The target is a phage tail assembly protein from Desulfovibrionaceae.

Target sequence: MRRTTTIILDNPLRVGGADVSELEMKEPTMAEEEDSMALAVDMGRGNVPLTNEMCMYSLLCRVPYEAIRTMTSADYEKLRRAYNGFVRPIGRAASRRNSGTPPKNSASCAGASSGSGASPAGEEAN

Starting nanobody sequence: QVQLQESGGGLVQPGGSLRLSCAASGTYLYIMDLGWYRQAPGKERELVASIRTATQTKYAESVEGRFTISRDNVKNTLYLQMNSLKPEDTAMYYCRDDWDKSWGQGTQVTVSS

The two are predicted to dock like this:
């Protein structure tokens, strides 16, 4: 049921004795968002934003954290773009907004029917 | 390639305890969604317990309070601690990667008075 997306690497990663040129990133759930922070804390680096981010991609792509550490910055940016493609599709129009997102983003409200007036939730399904 | 291997099964009297282990090779367990399943003779496999990192465990109602799933990331091993065992717990127990649907080979647990 969860969506995935494929990231094509310019520089293969060494994972489990094999070279991997493609990663599959799972659409994040709030459980993975929470779990990535816990993993970074277990490493003694819970207050290091980049470590938290790498832990998240490790969990979402199902590759070891140490493999993420070996990525070139250019390939790593591909992970960021893929992740951002998941977390911003609710407000695709909002990703083009000219200023901050005031209360139009109903994700900041507790109820699903907060009346943000933004594009329908199903727009990204197209 | 990733392989899962269960161990720790055996014969035990009712009220006894066993700890099952599932070792992984070719990957790290901490990046996996993992579960213990069991299959009694003539029945379908059923979920016993599942774990995603430290905050996400689930248990079958029939084992809650008696069984504990855990993971040791240093040893790269998944555990199922089974206490207060009953004859109805008799089954082949499997560990599984729930994302890739990869199964171990199983370990037999027999609870007999």
């Amino acid at each position: 049921m969860r969506r995935t997306t494929t990231i094509i690497l310019d520089n293969p990663l060494r994972v489990g004795g094999a070279d991997v040129s493609e990663l599959e990133m799972k659409e994040p759930t709030m459980a993975e968002e929470e779990d990535s922070m816990a993993l970074a804390v277990d490493m003694g680096r819970g207050n290091v934003p980049l470590t938290n981010e790498m832990c998240m991609y490790s969990l979402l792509c199902r590759v070891p954290y140490e493999a993420i550490r070996t990525m070139t910055s250019a390939d790593y940016e591909k992970l960021r773009r893929a992740y951002n493609g998941f977390v911003r599709p609710i407000g695709r129009a909002a990703s083009r907004r000219n200023s901050g997102t005031p209360p139009k983003n109903s994700a900041s409200c507790a109820g699903a029917s907060s009346g943000s007036g933004a594009s329908p939730a199903g727009e990204e399904a197209n | 390639q990733v392989q899962l291997q269960e161990s720790g099964g055996g014969l035990v009297q009712p009220g006894g305890s066993l700890r099952l282990s599932c070792a992984a090779s070719g990957t790290y367990l901490y990046i996996m969604d993992l579960g213990w399943y069991r299959q009694a003779p003539g029945k379908e496999r059923e979920l016993v317990a599942s774990i995603r990192t430290a905050t996400q465990t689930k248990y079958a109602e029939s084992v809650e309070g008696r069984f504990t799933i855990s993971r040791d990331n240093v040893k790269n091993t998944l555990y199922l601690q089974m206490n207060s065992l009953k004859p109805e717990d008799t089954a082949m127990y499997y560990c599984r990667d729930d994302w890739d649907k990869s199964w171990g080979q199983g370990t037999q647990v027999t609870v007999s008075s």

All structures and binding changes described here are computational predictions, not experimental observations.

Trial 1 applies I31L/M32L/T53P/W99Y to the starting nanobody, and the predicted binding outlook is positive. In CDR1, L31 keeps the isoleucine's contacts with target R62 and V63 and adds S58 and L59, while binder L32 rests against the R62 that methionine only grazed. In CDR2, P53 gives up a hydrogen bond to target D35 but packs against D35, L39 and L59. In CDR3, W99 lay against target R2, T4, K26 and R62, whereas Y99 meets A31 and E32 and hydrogen-bonds to D35.

The pose shifts, bringing binder Y28 to target V15 and G16 and binder A54 to target A38, and taking binder Y30 off target L39. Broader nonpolar packing on the target's helices may explain the gain, though no edit is isolated. This design becomes the parent.

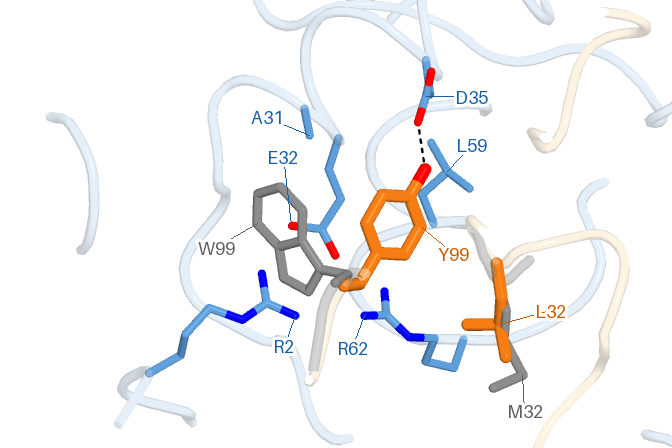
W99Y and M32L near target R2, A31, E32, D35, L59 and R62, with the old binder laid onto the new pose, old side chains in gray, new ones in orange and target residues in blue. In every panel, a dashed line is a polar contact in that particular model; the text counts only contacts that most of the models share.

Trial 2 introduces P53Y/A54L. Computationally, this binder compares very unfavorably with the parent. The parent's P53 sits against target D35, L39 and L59, and its A54 against target A38. The variant cannot be placed reliably, so its contacts are unknown, but two larger side chains may not fit so close to a helix.

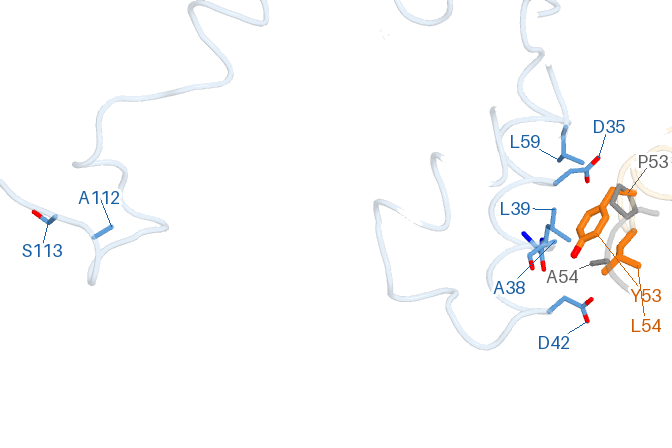
P53Y and A54L with target D35, A38, L39, D42 and L59.

Trial 3, L31F/L32D/T57Y/Y99G, probably leaves the binder holding the target much less tightly, according to the model. No dependable pose emerges. Glycine cannot reproduce the packing of binder Y99 or its hydrogen bond to target D35, and phenylalanine may crowd the site that L31 fills beside target L59 and V63. Binder L32 also trades its nonpolar side chain for a charge, while T57 had no stable contact to lose.

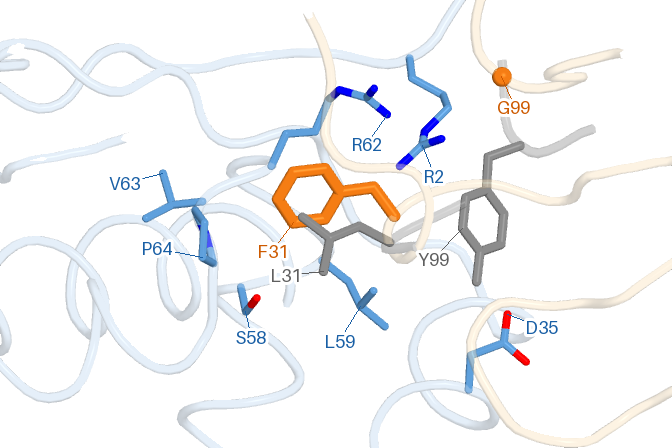
L31F and Y99G with target D35, S58, L59, R62, V63 and P64.

Trial 4 makes T27S/R52G/Y99E, for which the computed binding outlook is strongly negative. In the parent, T27 only brushes target R62, but R52 forms salt bridges with target E34 and D35. The variant's placement is uncertain. Removing the binder's arginine and putting glutamate near target E32 and D35 plausibly turns attraction to this acidic helix into repulsion.

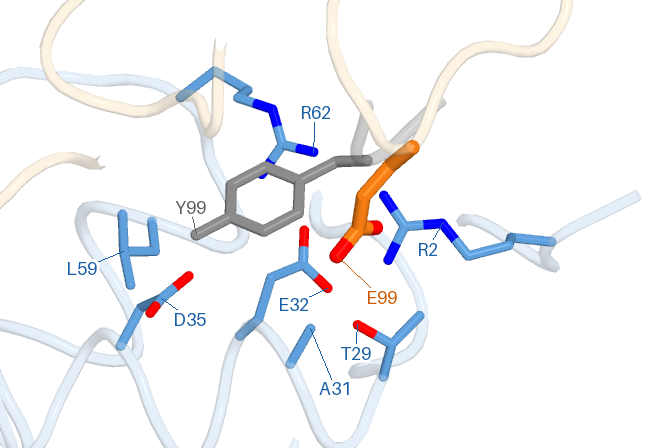
Y99E near target A31, E32, D35 and R62, with the variant laid onto the parent's pose.

In trial 5, the binder carrying P53D/Y99V is computed to bind less favorably than the parent. It adopts a different pose, in which position 53 leaves target D35, L39 and L59 and the new aspartate forms salt bridges with target R2 and K26, close to the like charge of E32. Binder V99 has no lasting contact. The new ion pairs apparently do not repay the loss of the proline and tyrosine contacts.

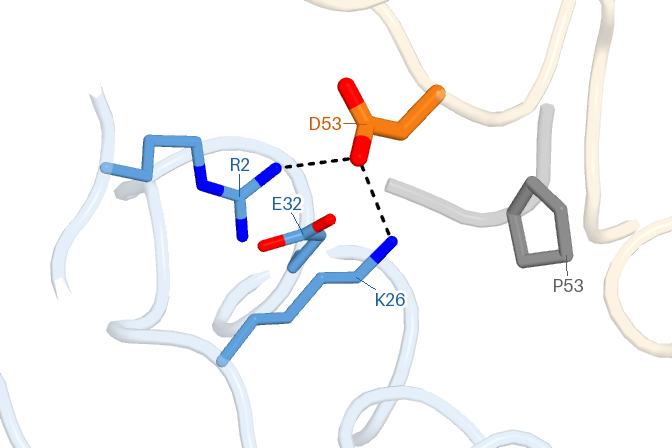
P53D with target R2, K26 and E32, the old binder laid onto the new pose.

Trial 6, Y28F/Y30E/P53V/T55G, is expected to leave binding far weaker. In the parent, Y28 and Y30 hydrogen-bond to the backbone of target G16 and Y65, respectively, P53 packs against the target's helices, and T55 makes no steady contact. The edits remove both hydroxyl-bearing rings and the rigid proline, but without a trustworthy pose the loss cannot be assigned among them.

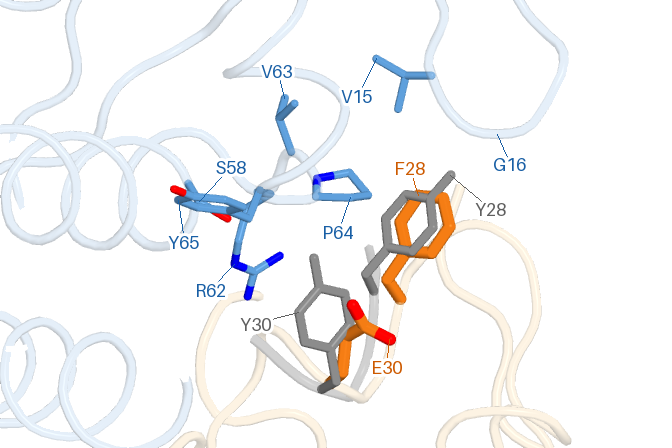
Y28F and Y30E with target V15, G16, P64 and Y65.

Trial 7 tests Y30E alone, and the modelled binding outlook is positive. The tyrosine's hydrogen bond to the backbone of target Y65 disappears, and binder E30 finds no consistent partner, so the contacts do not explain the gain. The result does suggest that this bond is dispensable and that Y30E by itself did not cause the loss in trial 6. The edit is carried forward.

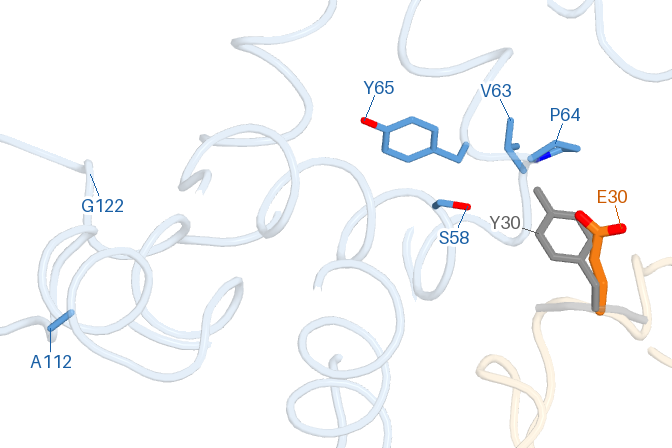
Y30E with target S58, V63, P64 and Y65.

Trial 8 introduces L31M/P53T/Y99N. Computationally, this variant binds far less favorably than the parent, and its pose is unresolved. The parent's L31 and P53 both touch target L59, and its Y99 lies along target A31, E32 and D35. A flexible methionine, a polar threonine and a short asparagine may cover that surface poorly, even though the last two can form hydrogen bonds.

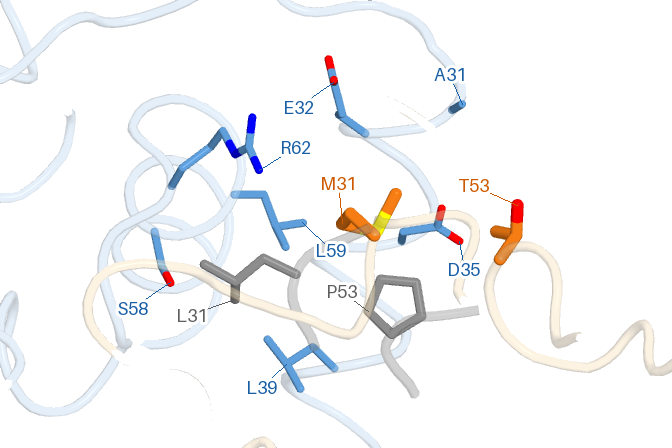
L31M and P53T with target D35, L39, S58, L59 and R62.

Trial 9, Y28F/L29I, is predicted to leave the binder gripping the target more tightly. F28 loses the tyrosine's hydrogen bond to the backbone of target G16 but packs against that residue, as well as V15 and P64. Binder position 29 has no stable contact before or after, while nearby L31 gains target P64. The ring therefore seems to matter more than the hydroxyl, although L29I could contribute by shaping the loop. Both edits enter the parent.

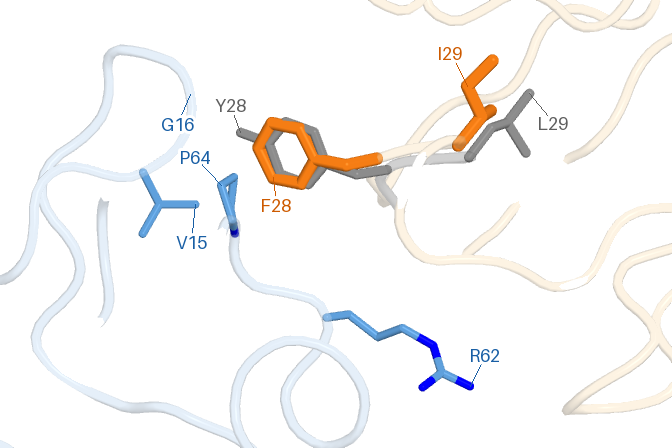
Y28F and L29I with target V15, G16, R62 and P64.

Trial 10 makes F28M/L31H/L32Q, with a strongly negative predicted binding outlook. In the parent, these three residues together cover target V15, G16, L59 and R62 through P64. The variant has no credible pose. Losing the aromatic ring and making both leucines polar probably breaks up a continuous hydrophobic face on CDR1.

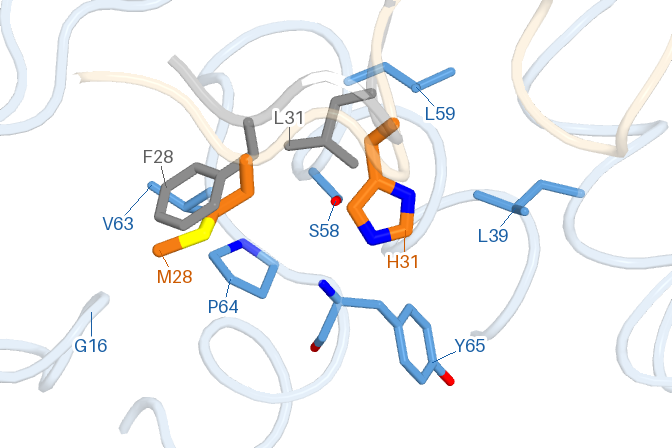
L31H and F28M with target G16, S58, L59, V63 and P64.

In trial 11, the binder carrying L31Q/P53S is computed to bind much less favorably than the parent. Its contacts cannot be read with confidence. The parent's L31 and P53 span a largely nonpolar patch that includes target L39, L59, V63 and P64, where polar side chains would likely shed water without finding good hydrogen-bond partners.

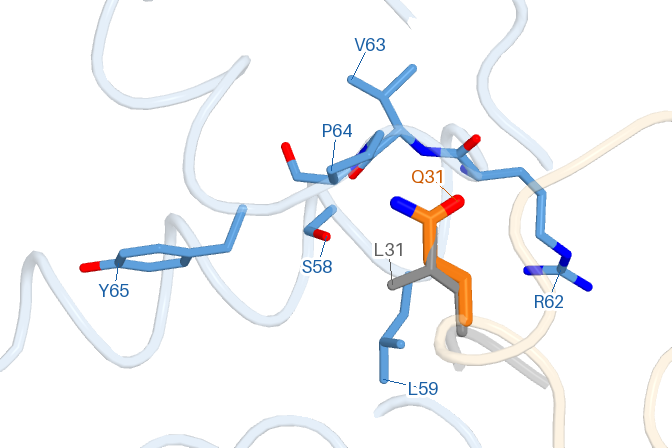
L31Q near target S58, L59, R62, V63 and P64, with the variant laid onto the parent's pose.

Trial 12, L31I/Y99F, is expected to leave the binder far more loosely bound. I31 keeps target R62 and V63 but loses L59 and P64. Binder F99 cannot hydrogen-bond to target D35, and leaves it and A31 to lie against R2, K26, E32 and R62. Binder L32 loses its packing on target R62, and binder D100 its salt bridge to target R2 and packing on K26. New salt bridges, from binder R52 and D97 to target E34 and R62 respectively, do not make up the difference. Leucine's shape, tyrosine's hydroxyl or both appear important.

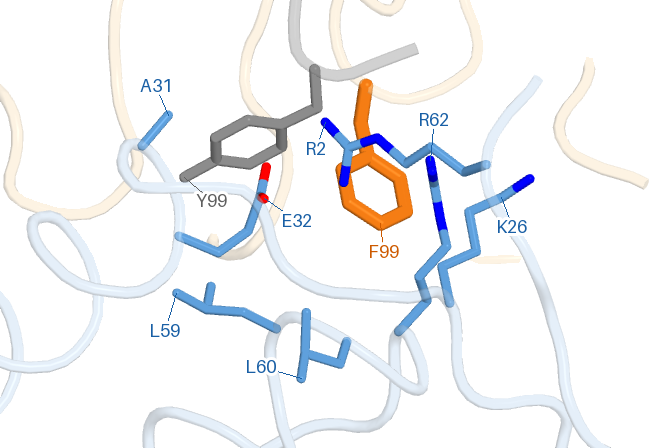
Y99F with target R2, K26, A31, E32 and R62.

Trial 13 applies F28L/P53A/D100N, and the computed binding outlook is strongly negative. The parent's D100 forms salt bridges with target R2, K26 and R62, which neutral asparagine cannot do. The other edits shrink side chains that pack around target P64 and L39. With no reliable pose, lost charge and lost packing are both plausible causes.

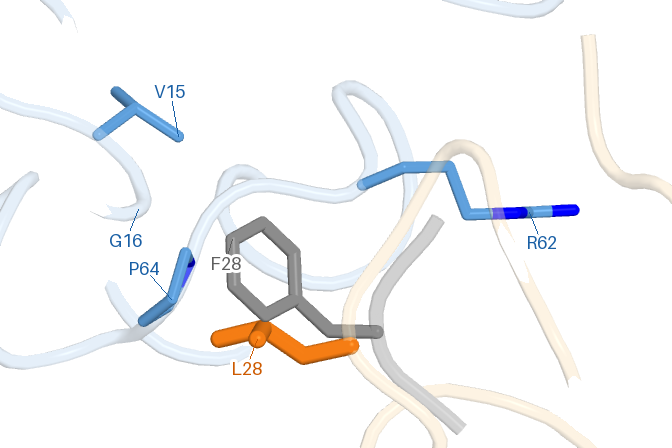
F28L near target V15, G16, R62 and P64, with the variant laid onto the parent's pose.

Trial 14 introduces A54M/Y99F/D100Q. Computationally, this binder fares much worse than the parent. M54 adds target D35 to the alanine's contacts with A38 and L39, but the pose shifts: binder P53 loses target D35 and L39, and binder L31 loses target L59. F99 moves from the acidic helix to target R2, T4, K26 and R62, while binder Q100 has only glancing contacts in place of salt bridges. Binder Q56 gains a hydrogen bond to target D35, but binder D33 nears the like charge of target E32. Phenylalanine's similar relocation in trial 12 suggests that the hydroxyl holds Y99 at the helix.

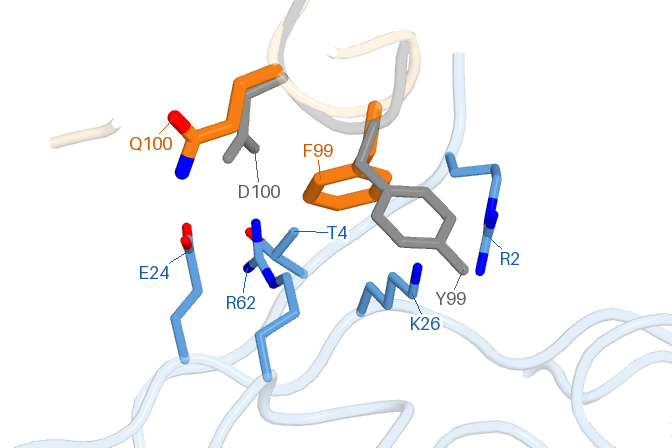
Y99F and D100Q with target R2, T4, E24, K26 and R62, the old binder laid onto the new pose.

Trial 15, D33A/T55G/Q56S, probably tightens binding, according to the model. Binder D33 sat close to the like charge of target D35, whereas A33 merely grazes it. Binder position 55 remains without a steady contact, S56 loses a marginal one with target A38, and binder D100 stops packing on target K26 but keeps the salt bridge. Relief of charge repulsion is the likeliest explanation, though D33A is not tested alone. All three edits are carried forward.

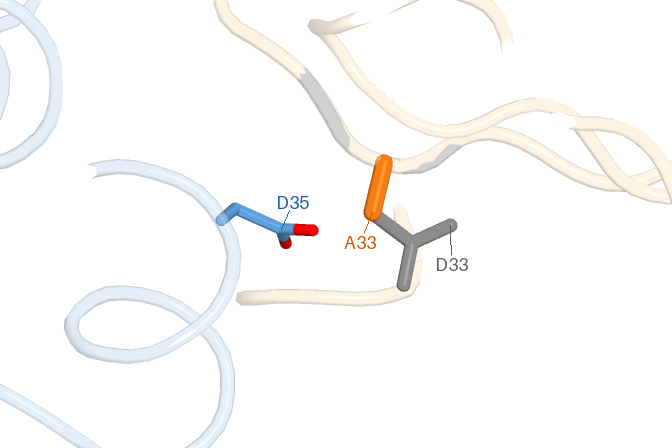
D33A beside target D35.

Trial 16 makes T27D/L31D/Y99Q, and the predicted binding outlook is strongly negative. No convincing pose is found. The parent's T27 hardly reaches the target, but its L31 packs against target L59, R62, V63 and P64, where burying a carboxylate is probably costly despite the arginine. Glutamine at binder position 99 also lacks the ring that lay against target A31 and E32.

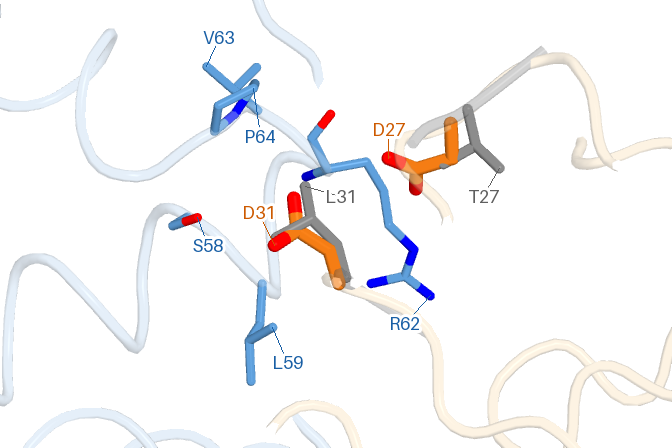
L31D and T27D near target S58, L59, R62, V63 and P64, with the variant laid onto the parent's pose.

The best design is that of trial 15, which carries Y28F/L29I/Y30E/I31L/M32L/D33A/T53P/T55G/Q56S/W99Y. It is predicted to bind far better than the starting nanobody, with a confidently modelled interface.

Final sequence: QVQLQESGGGLVQPGGSLRLSCAASGTFIELLALGWYRQAPGKERELVASIRPAGSTKYAESVEGRFTISRDNVKNTLYLQMNSLKPEDTAMYYCRDDYDKSWGQGTQVTVSS

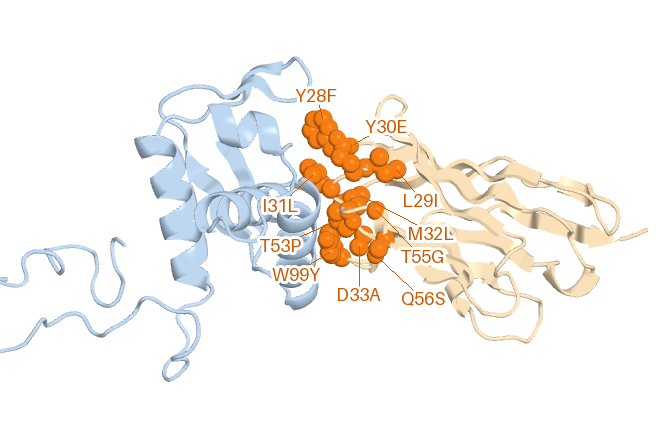
The final complex, with the target in pale blue, the binder in pale orange and side chains that differ from the start as orange spheres.

The predictions favor a binder with a closely fitted nonpolar center flanked by complementary charges. In CDR1, they favor an aromatic ring at position 28 against target V15, G16 and P64, leucine at 31 against target L59 and R62 through P64, and leucine at 32 against target R62. In CDR2, compact P53 and A54 suit the helical surface around target A38, L39 and L59. Target D35 takes a salt bridge from binder R52 and a hydrogen bond from binder Y99, while the basic cluster of target R2, K26 and R62 pairs with binder D100.

The predictions disfavor polar or differently shaped replacements for binder L31 and P53, bulk at 54, anything tried in place of Y99, loss of charge at 52 or 100, and acidic side chains facing target E32 and D35. Because nearly all edits come in groups, these preferences are inferred from combinations and are best supported at the repeatedly varied binder positions 31, 53 and 99.